Researcher: The target is an actinomycete glyoxalase-like domain-containing protein: MATPWTLGCDAQDPQRQATFWAAALGYVREPGFEEPDAASIVDPDGVGPAIGWLRVPEAKSAKNRIHLDIRVAGEPPWDWPVRAGLIRAKVEQLRGLGASTVREEAYTDEEGRSILGHVVMQDPEGNEFCVA

The starting antibody Fv, numbered sequentially along each chain, is: VH: QVQLVQSGAEVKKPGASVKVSCKASGYTFTTGGISWVRQAPGQGLEWMGWINPYTGNTNYAQKLQGRVTMTTDTSTSTAYMELRSLRSDDTAVYYCARQPRWLMNLPYLWGRGTLVTVSS VL: DIQMTQSPSSVSASVGDRVTITCRASQGISYELAWYQQKPGKAPKLLIYAASYLGSGVPSRFSGSGSGTDFTLTISSLQPEDFATYYCQQYFSTPATFGGGTKVEIK

Predicted starting complex, target first:
């Protein structure tokens, strides 16, 4: 039986980060939690961990040590072209919400073809994460 | 517009049980935890325990373990707290409170309280 | 369990006074400390969370400070509506535990 956990984050603009990540994860703003210097999002199905942000004055200055991976293609085995399409569609959605692309990571299959593995992105405050 | 509406006052004899209800409205019931906190007359606040309405998982204060059961009915968005083997020192106002999922163990939005009086 | 020791148990003050209430945890709780205000016959109201973050709608005359084991609630200029009992509460670990309360009374 695993210990329950939540994710806590710092942000210069908690409300902006919560809006972005709610859309990114299919989460909603935590009902009845309306604080000017904090924001929280929850899984509407009650399964995934809650995520929150506290306002801080400092900007990000170094690469983050914890990456979230947004999984859009389910579990293996994958149809690789279908998986790549799902990843790229999600990336375009997130770019429209204020994320930026850092790079694509690709692998080579046994037949020498390039396979999209994941895309590294930054959220609106420059925190790195992946879409896979 | 998040609301918690608790059941009315109760008078019980020692050895009986009491079941207090807490009906939630204004949000998806399964997205937040429900805490129970009691306050004896003229005394401070005592955390009793917590329930996750989605999983049914509970965590009880050690001193109440074995006497308390917390449950939910998601079809009616209602949390329940049952305290058994009542003693006179269980006389208190019993509060339910919505606990944020992110700030665990923090009663945030409170019901009005339910007075339970235990006397012979 | 983490014991929360709150002092003073009561304070008598006048409108406009600065009031300071302290809370000590029996072990480190980082910043996971809340303050509540309770008026007679009413449920507690959250004033401060994460030691220093003001709850929504809470006047700026309230402030909180501290980390680890020692925490302070300050009311910079007491108003008539601030006469109440104040509780600290740690939410670092289960069970959540409250201080004994501080009653702020009009002088």
């Amino acid at each position: 039986m695993a210990t329950p956990w939540t994710l806590g984050c710092d942000a210069q603009d908690p409300q902006r980060q919560a809006t972005f990540w709610a859309a990114a994860l299919g989460y909603v703003r935590e009902p009845g939690f309306e604080e000017p210097d904090a924001a929280s999002i929850v899984d509407p199905d009650g399964v995934g961990p809650a995520i929150g942000w506290l306002r801080v004055p400092e900007a990000k200055s170094a690469k983050n040590r914890i990456h979230l991976d947004i999984r859009v293609a389910g579990e293996p085995p994958w149809d690789w072209p279908v998986r790549a399409g799902l990843i790229r569609a999600k990336v375009e959605q997130l770019r429209g919400l204020g994320a930026s692309t850092v790079r694509e990571e690709a692998y080579t299959d046994e037949e020498g073809r390039s396979i999209l593995g994941h895309v590294v992105m930054q959220d609106p405050e420059g925190n790195e994460f992946c879409v896979a | 517009q998040v609301q918690l509406v608790q059941s009315g006052a109760e008078v019980k004899k020692p050895g009986a049980s009491v079941k207090v209800s807490c009906k939630a409205s204004g949000y998806t019931f399964t997205t937040g935890g429900i805490s129970w906190v009691r306050q004896a007359p003229g005394q401070g606040l005592e955390w009793m325990g917590w329930i996750n309405p989605y999983t049914g998982n509970t965590n009880y204060a050690q001193k109440l373990q074995g006497r308390v059961t917390m449950t939910t009915d998601t079809s009616t968005s209602t949390a329940y707290m049952e305290l058994r083997s009542l003693r006179s020192d269980d006389t208190a106002v019993y509060y339910c409170a919505r606990q944020p999922r992110w700030l665990m163990n923090l009663p945030y939005l409170w019901g009005r309280g339910t007075l339970v009086t235990v006397s012979s | 369990d983490i014991q929360m020791t709150q002092s003073p148990s009561s304070v008598s003050a006048s409108v406009g006074d600065r009031v300071t209430i302290t809370c000590r945890a029996s072990q480190g709780i980082s910043y996971e400390l809340a303050w509540y205000q309770q008026k007679p016959g009413k449920a507690p109201k959250l004033l401060i969370y994460a030691a220093s973050y003001l709850g929504s709608g809470v006047p700026s005359r309230f402030s909180g400070s501290g980390s680890g084991t020692d925490f302070t609630l300050t009311i910079s200029s007491l108003q008539p509506e601030d006469f109440a009992t104040y509780y600290c509460q740690q939410y670092f670990s289960t069970p959540a535990t409250f201080g004994g309360g501080t009653k702020v009374e009009i002088k």

How does it sit?

Modeller: Heavy CDR-H3 lies across the target's strands and its loop from E30 to E35. CDR-H1 and CDR-H2 reach around target P44, while the light chain meets target E35 and L54. Every structure and binding outcome here is computed, not measured.

Researcher: Heavy W102 hydrogen-bonds to the target's L7 backbone and lies against F33, S40 and the strand from I51 to L54. Does binding survive W to N at position 102?

Modeller: No, predicted binding weakens sharply, and no reliable pose emerges. Asparagine is probably too small and polar to cover that surface.

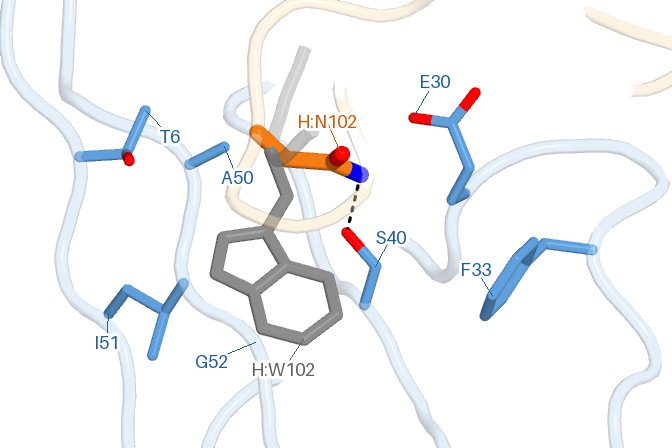
Heavy W to N at position 102, with the old side chain gray, the new one orange and target residues, including F33, S40 and G52, blue. Throughout, dashed lines are the polar contacts of just the one model drawn; the discussion ignores those that don't recur across predictions.

Researcher: Heavy R101 touches target V42 and hydrogen-bonds with E30 and G48. Would you expect R to L at position 101 to destabilise the complex?

Modeller: Yes, it is likely much less stable, with no convincing placement. This site may need a polar tip or an unbranched stem.

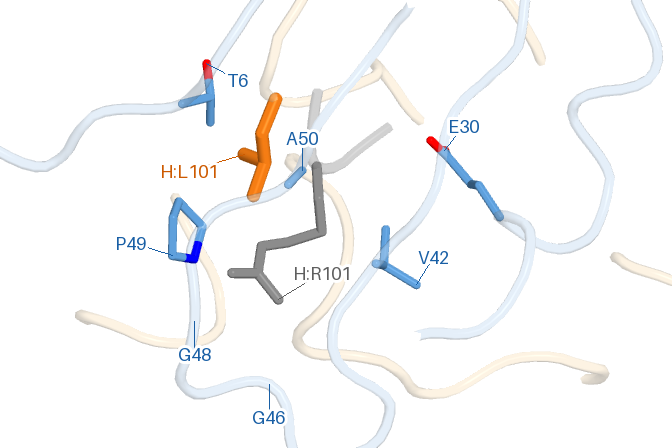
Heavy R to L at position 101, with target E30, V42 and G48.

Researcher: Heavy R98 forms a salt bridge with target E30 and hydrogen-bonds to the P31 backbone. Does R to L at position 98 weaken binding?

Modeller: No, it strengthens predicted binding, and this variant becomes the baseline. Leucine only grazes target P31 and G32, but heavy P100 and the W102 backbone now reach E30. Removing arginine may let the loop settle better.

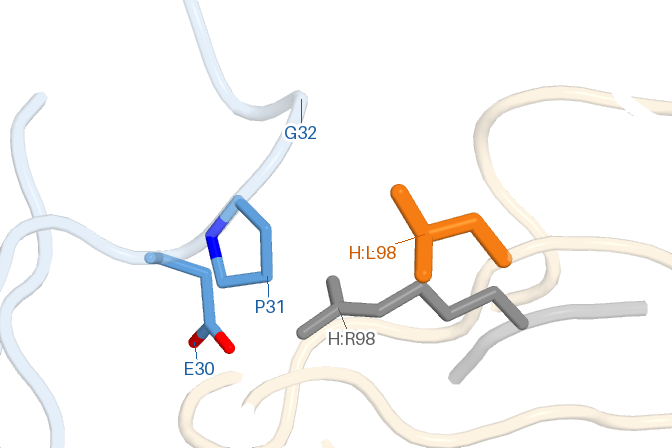
Heavy R to L at position 98, with target E30, P31 and G32.

Researcher: Light Y49, in the framework, rests against target E35 and A38. Does binding survive Y to N at position 49?

Modeller: No, predicted binding falls steeply, leaving the pose uncertain. The broad ring probably provides support that a short amide cannot.

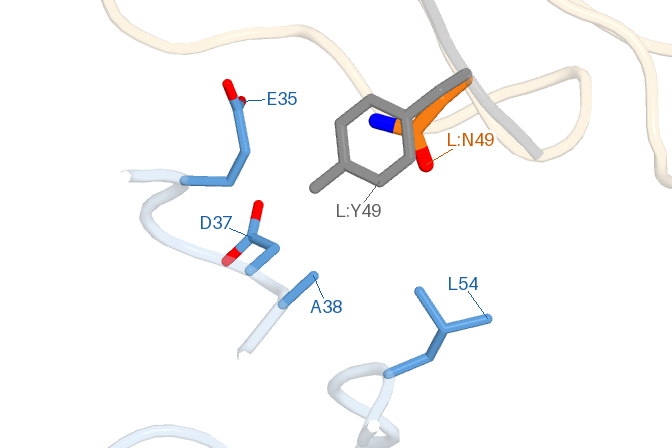
Light Y to N at position 49, laid onto the earlier design's pose, with target E35 and A38.

Researcher: Light S56 hydrogen-bonds through its backbone to target E35. Would S to I at position 56 destabilise the complex?

Modeller: Yes, it is likely far less stable. The bond persists and isoleucine contacts target E34 and E35, but heavy W102 loses E30, F33 and A50. Hydrophobic bulk beside these acids may shift the binder.

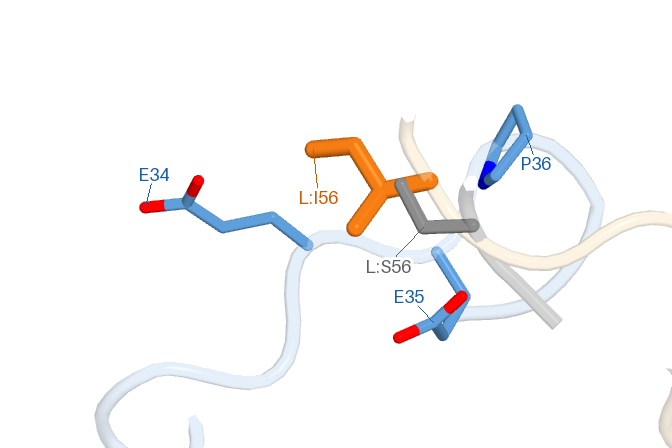
Light S to I at position 56, with target E34, E35 and P36.

Researcher: Heavy P100 leans against target E30. Does P to S at position 100 weaken binding?

Modeller: No, predicted binding strengthens, giving a new baseline. Serine hydrogen-bonds to E30, and the heavy W102 backbone trades E30 for target T6. A small hydrogen-bond donor seems to suit the carboxylate, which proline cannot bond to.

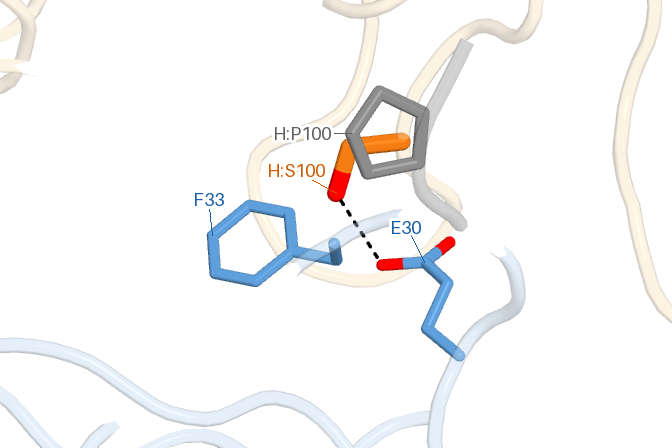
Heavy P to S at position 100, with target E30 and F33.

Researcher: Heavy R101 now contacts target E30, V42 and the D43 backbone. Does binding survive R to Q at position 101?

Modeller: Yes, predicted binding is about the same, so the baseline stays. Glutamine drops D43 but keeps V42 and its own backbone bond to E30. Given the leucine result, a long polar side chain seems to matter more than charge.

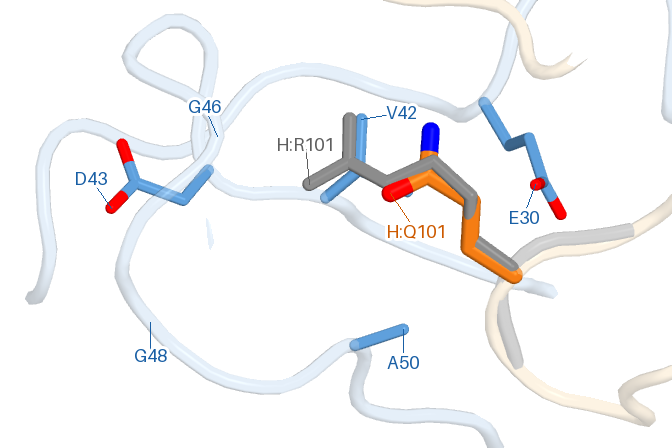
Heavy R to Q at position 101, with target E30, V42 and D43.

Researcher: Heavy Y54 lies against target D45 and G46. Would you expect Y to K at position 54 to destabilise the complex?

Modeller: No, stability likely stays the same, and the swap is set aside. Lysine touches D45 without a salt bridge, so the ring appears dispensable.

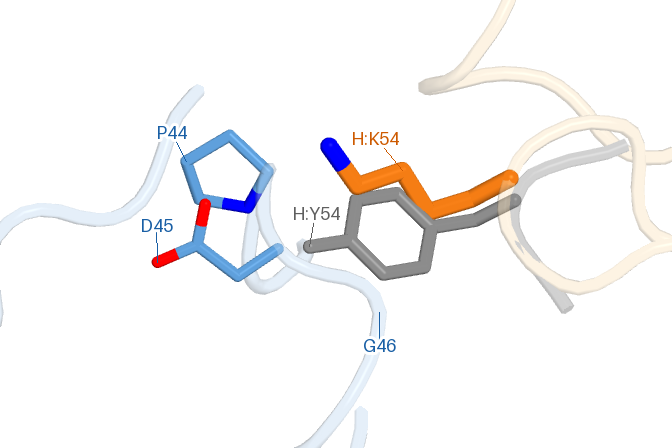
Heavy Y to K at position 54, with target D45 and G46.

Researcher: Heavy S100 bonds to target E30, light A50 grazes target L54, and light G55 skims target E35 and P36. Does combining heavy S to M at position 100, light A to P at position 50 and light G to I at position 55 weaken binding?

Modeller: Yes, greatly, in the prediction. Methionine trades the E30 bond for target F33, which heavy W102 and L103 both lose. Proline makes no lasting contact, and isoleucine meets E35. Crowding near F33 is plausible, but no single swap can be blamed.

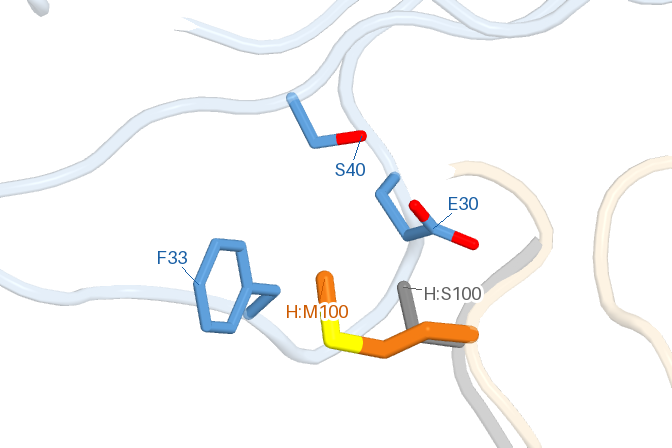
Heavy S to M at position 100, with target E30, F33 and S40.

Researcher: Heavy T31 sits against target V28, P31 and P44. Does binding survive T to I at position 31?

Modeller: Yes, predicted binding holds level, and the baseline is unchanged. Isoleucine meets the same nonpolar residues, suggesting that the hydroxyl adds little.

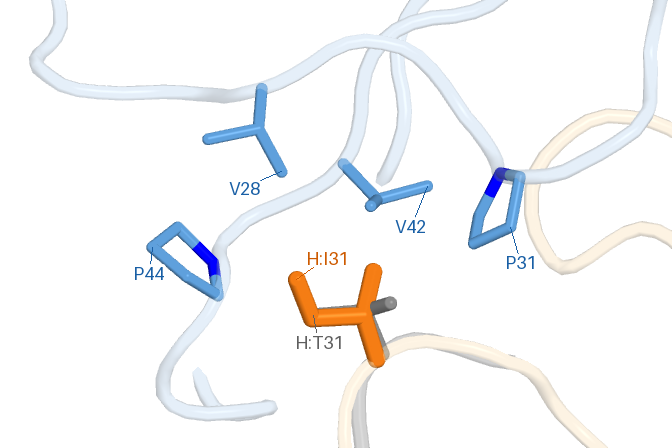
Heavy T to I at position 31, with target V28, P31 and P44.

Researcher: Heavy S100 and R101 both bond to target E30, while light Y53 contacts target D37, L54 and the R55 backbone. Would heavy S to R at position 100, heavy R to W at position 101 and light Y to K at position 53 together destabilise the complex?

Modeller: Yes, it is likely severely destabilised, with no dependable pose. Extra bulk in CDR-H3 or the lost tyrosine could be responsible, and this variant cannot separate them.

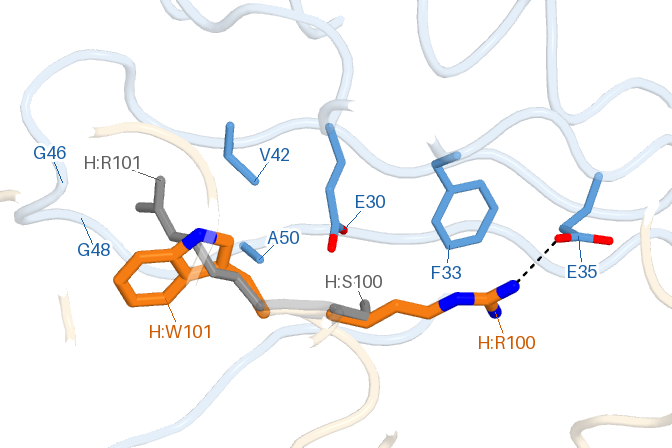
Heavy S to R at position 100 and R to W at position 101, with target E30, F33 and V42.

Researcher: Heavy W102 bonds to target T6 and L7 and covers F33, S40 and I51 to L54. Does W to Y at position 102 weaken binding?

Modeller: Yes, predicted binding is far weaker. Tyrosine keeps only S40 and G52, and heavy R101 loses target D43. Aromaticity alone seems insufficient: the site probably needs tryptophan's wider ring system and its NH donor.

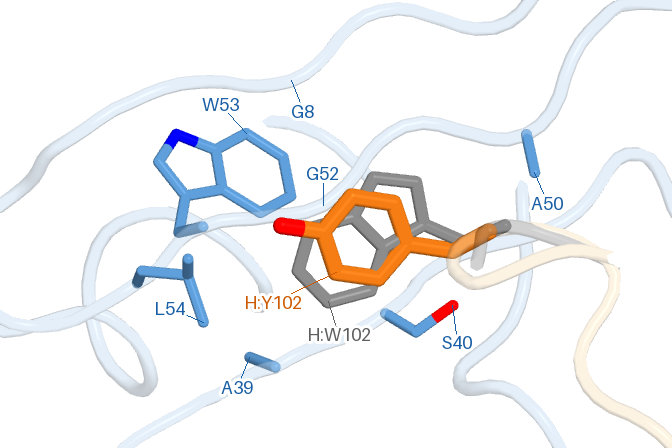
Heavy W to Y at position 102, with target S40, G52 and W53.

Researcher: Heavy T31 still touches target V28, P31 and P44. Does binding survive T to M at position 31?

Modeller: Yes, it is predicted to stay about level, so threonine remains. Methionine has the same partners, and added hydrophobic length apparently gains nothing.

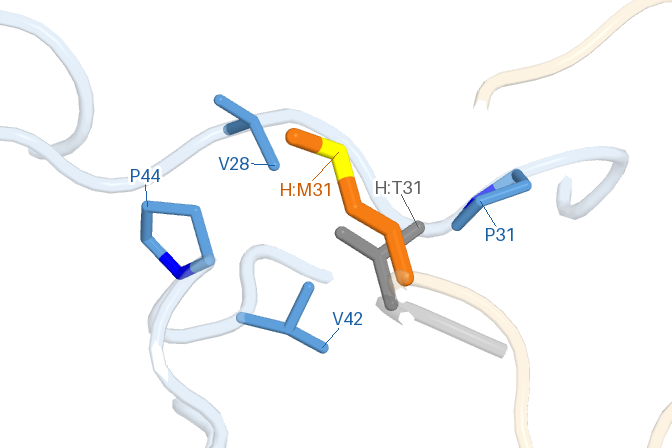
Heavy T to M at position 31, with target V28, P31 and P44.

Researcher: Heavy Y54 meets target D45 and G46, heavy R101 meets E30, V42 and D43, and light G55 skims E35 and P36. Would you expect heavy Y to K at position 54, heavy R to Q at position 101 and light G to A at position 55 to destabilise the complex?

Modeller: No, it is likely stabilised, and all three enter the baseline. Lysine keeps D45, glutamine keeps E30 and V42, and alanine brushes E35. The heavy swaps are each neutral alone, so alanine or the combination may help, but the contacts do not explain the gain.

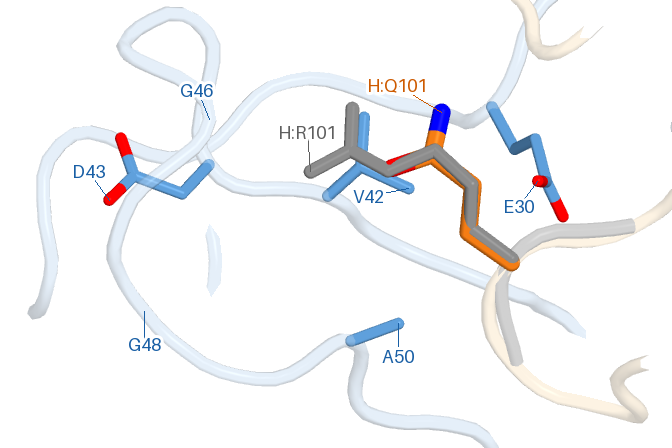
Heavy R to Q at position 101, with target E30, V42 and D43.

Researcher: Heavy G33 has no lasting contact, heavy L98 grazes target P31, and light Y49 rests on target E35 and A38. Does combining heavy G to I at position 33, heavy L to R at position 98 and light Y to I at position 49 weaken binding?

Modeller: Yes, predicted binding drops, and the baseline stands. Arginine restores the salt bridge to target E30, but heavy I33 finds no steady partner, light I49 makes only glancing contact, and heavy T31 loses target V28 and P31. The decline fits the earlier results at 98 and 49, though no swap is isolated.

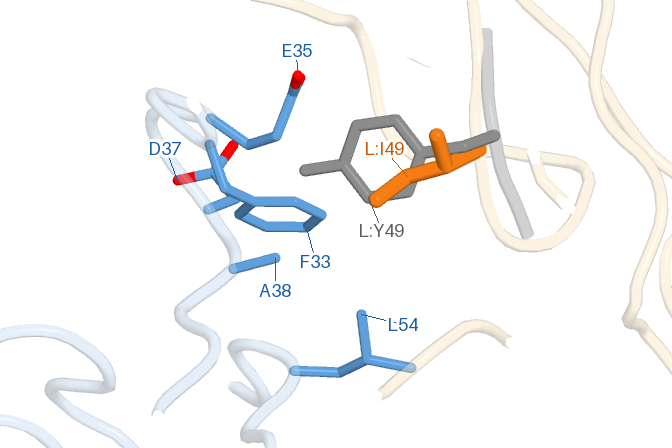
Light Y to I at position 49, with target F33, E35 and A38.

Researcher: Which design is best overall?

Modeller: The one carrying heavy K54, L98, S100 and Q101 with light A55. It is predicted to bind far better than the start, with a confidently modelled interface: VH: QVQLVQSGAEVKKPGASVKVSCKASGYTFTTGGISWVRQAPGQGLEWMGWINPKTGNTNYAQKLQGRVTMTTDTSTSTAYMELRSLRSDDTAVYYCALQSQWLMNLPYLWGRGTLVTVSS VL: DIQMTQSPSSVSASVGDRVTITCRASQGISYELAWYQQKPGKAPKLLIYAASYLASGVPSRFSGSGSGTDFTLTISSLQPEDFATYYCQQYFSTPATFGGGTKVEIK

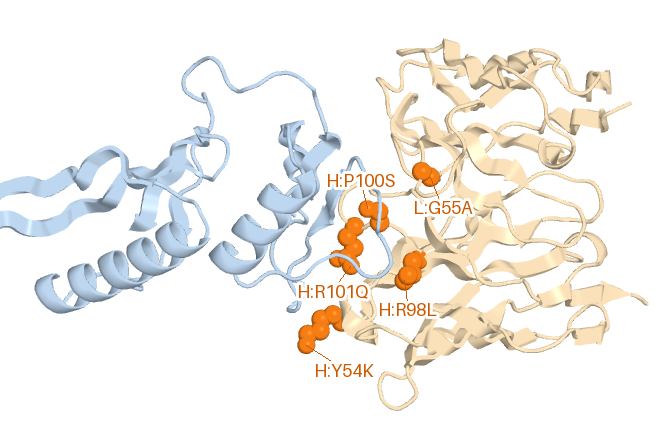
The final complex, with the target pale blue, the binder pale orange and side chains that differ from the start as orange spheres.

Researcher: What does this target want from a binder?

Modeller: The predictions favor tryptophan at heavy 102 against the target's strands and tyrosine at light 49 against target E35 and A38. Around target E30, they favor leucine over arginine at heavy 98, a small hydrogen-bond donor at heavy 100 and a long polar side chain at heavy 101. Heavy 31 and 54 tolerate the swaps tried. They disfavor shrinking either aromatic anchor, leucine at heavy 101, and hydrophobic bulk at light 56 beside the target's acidic loop.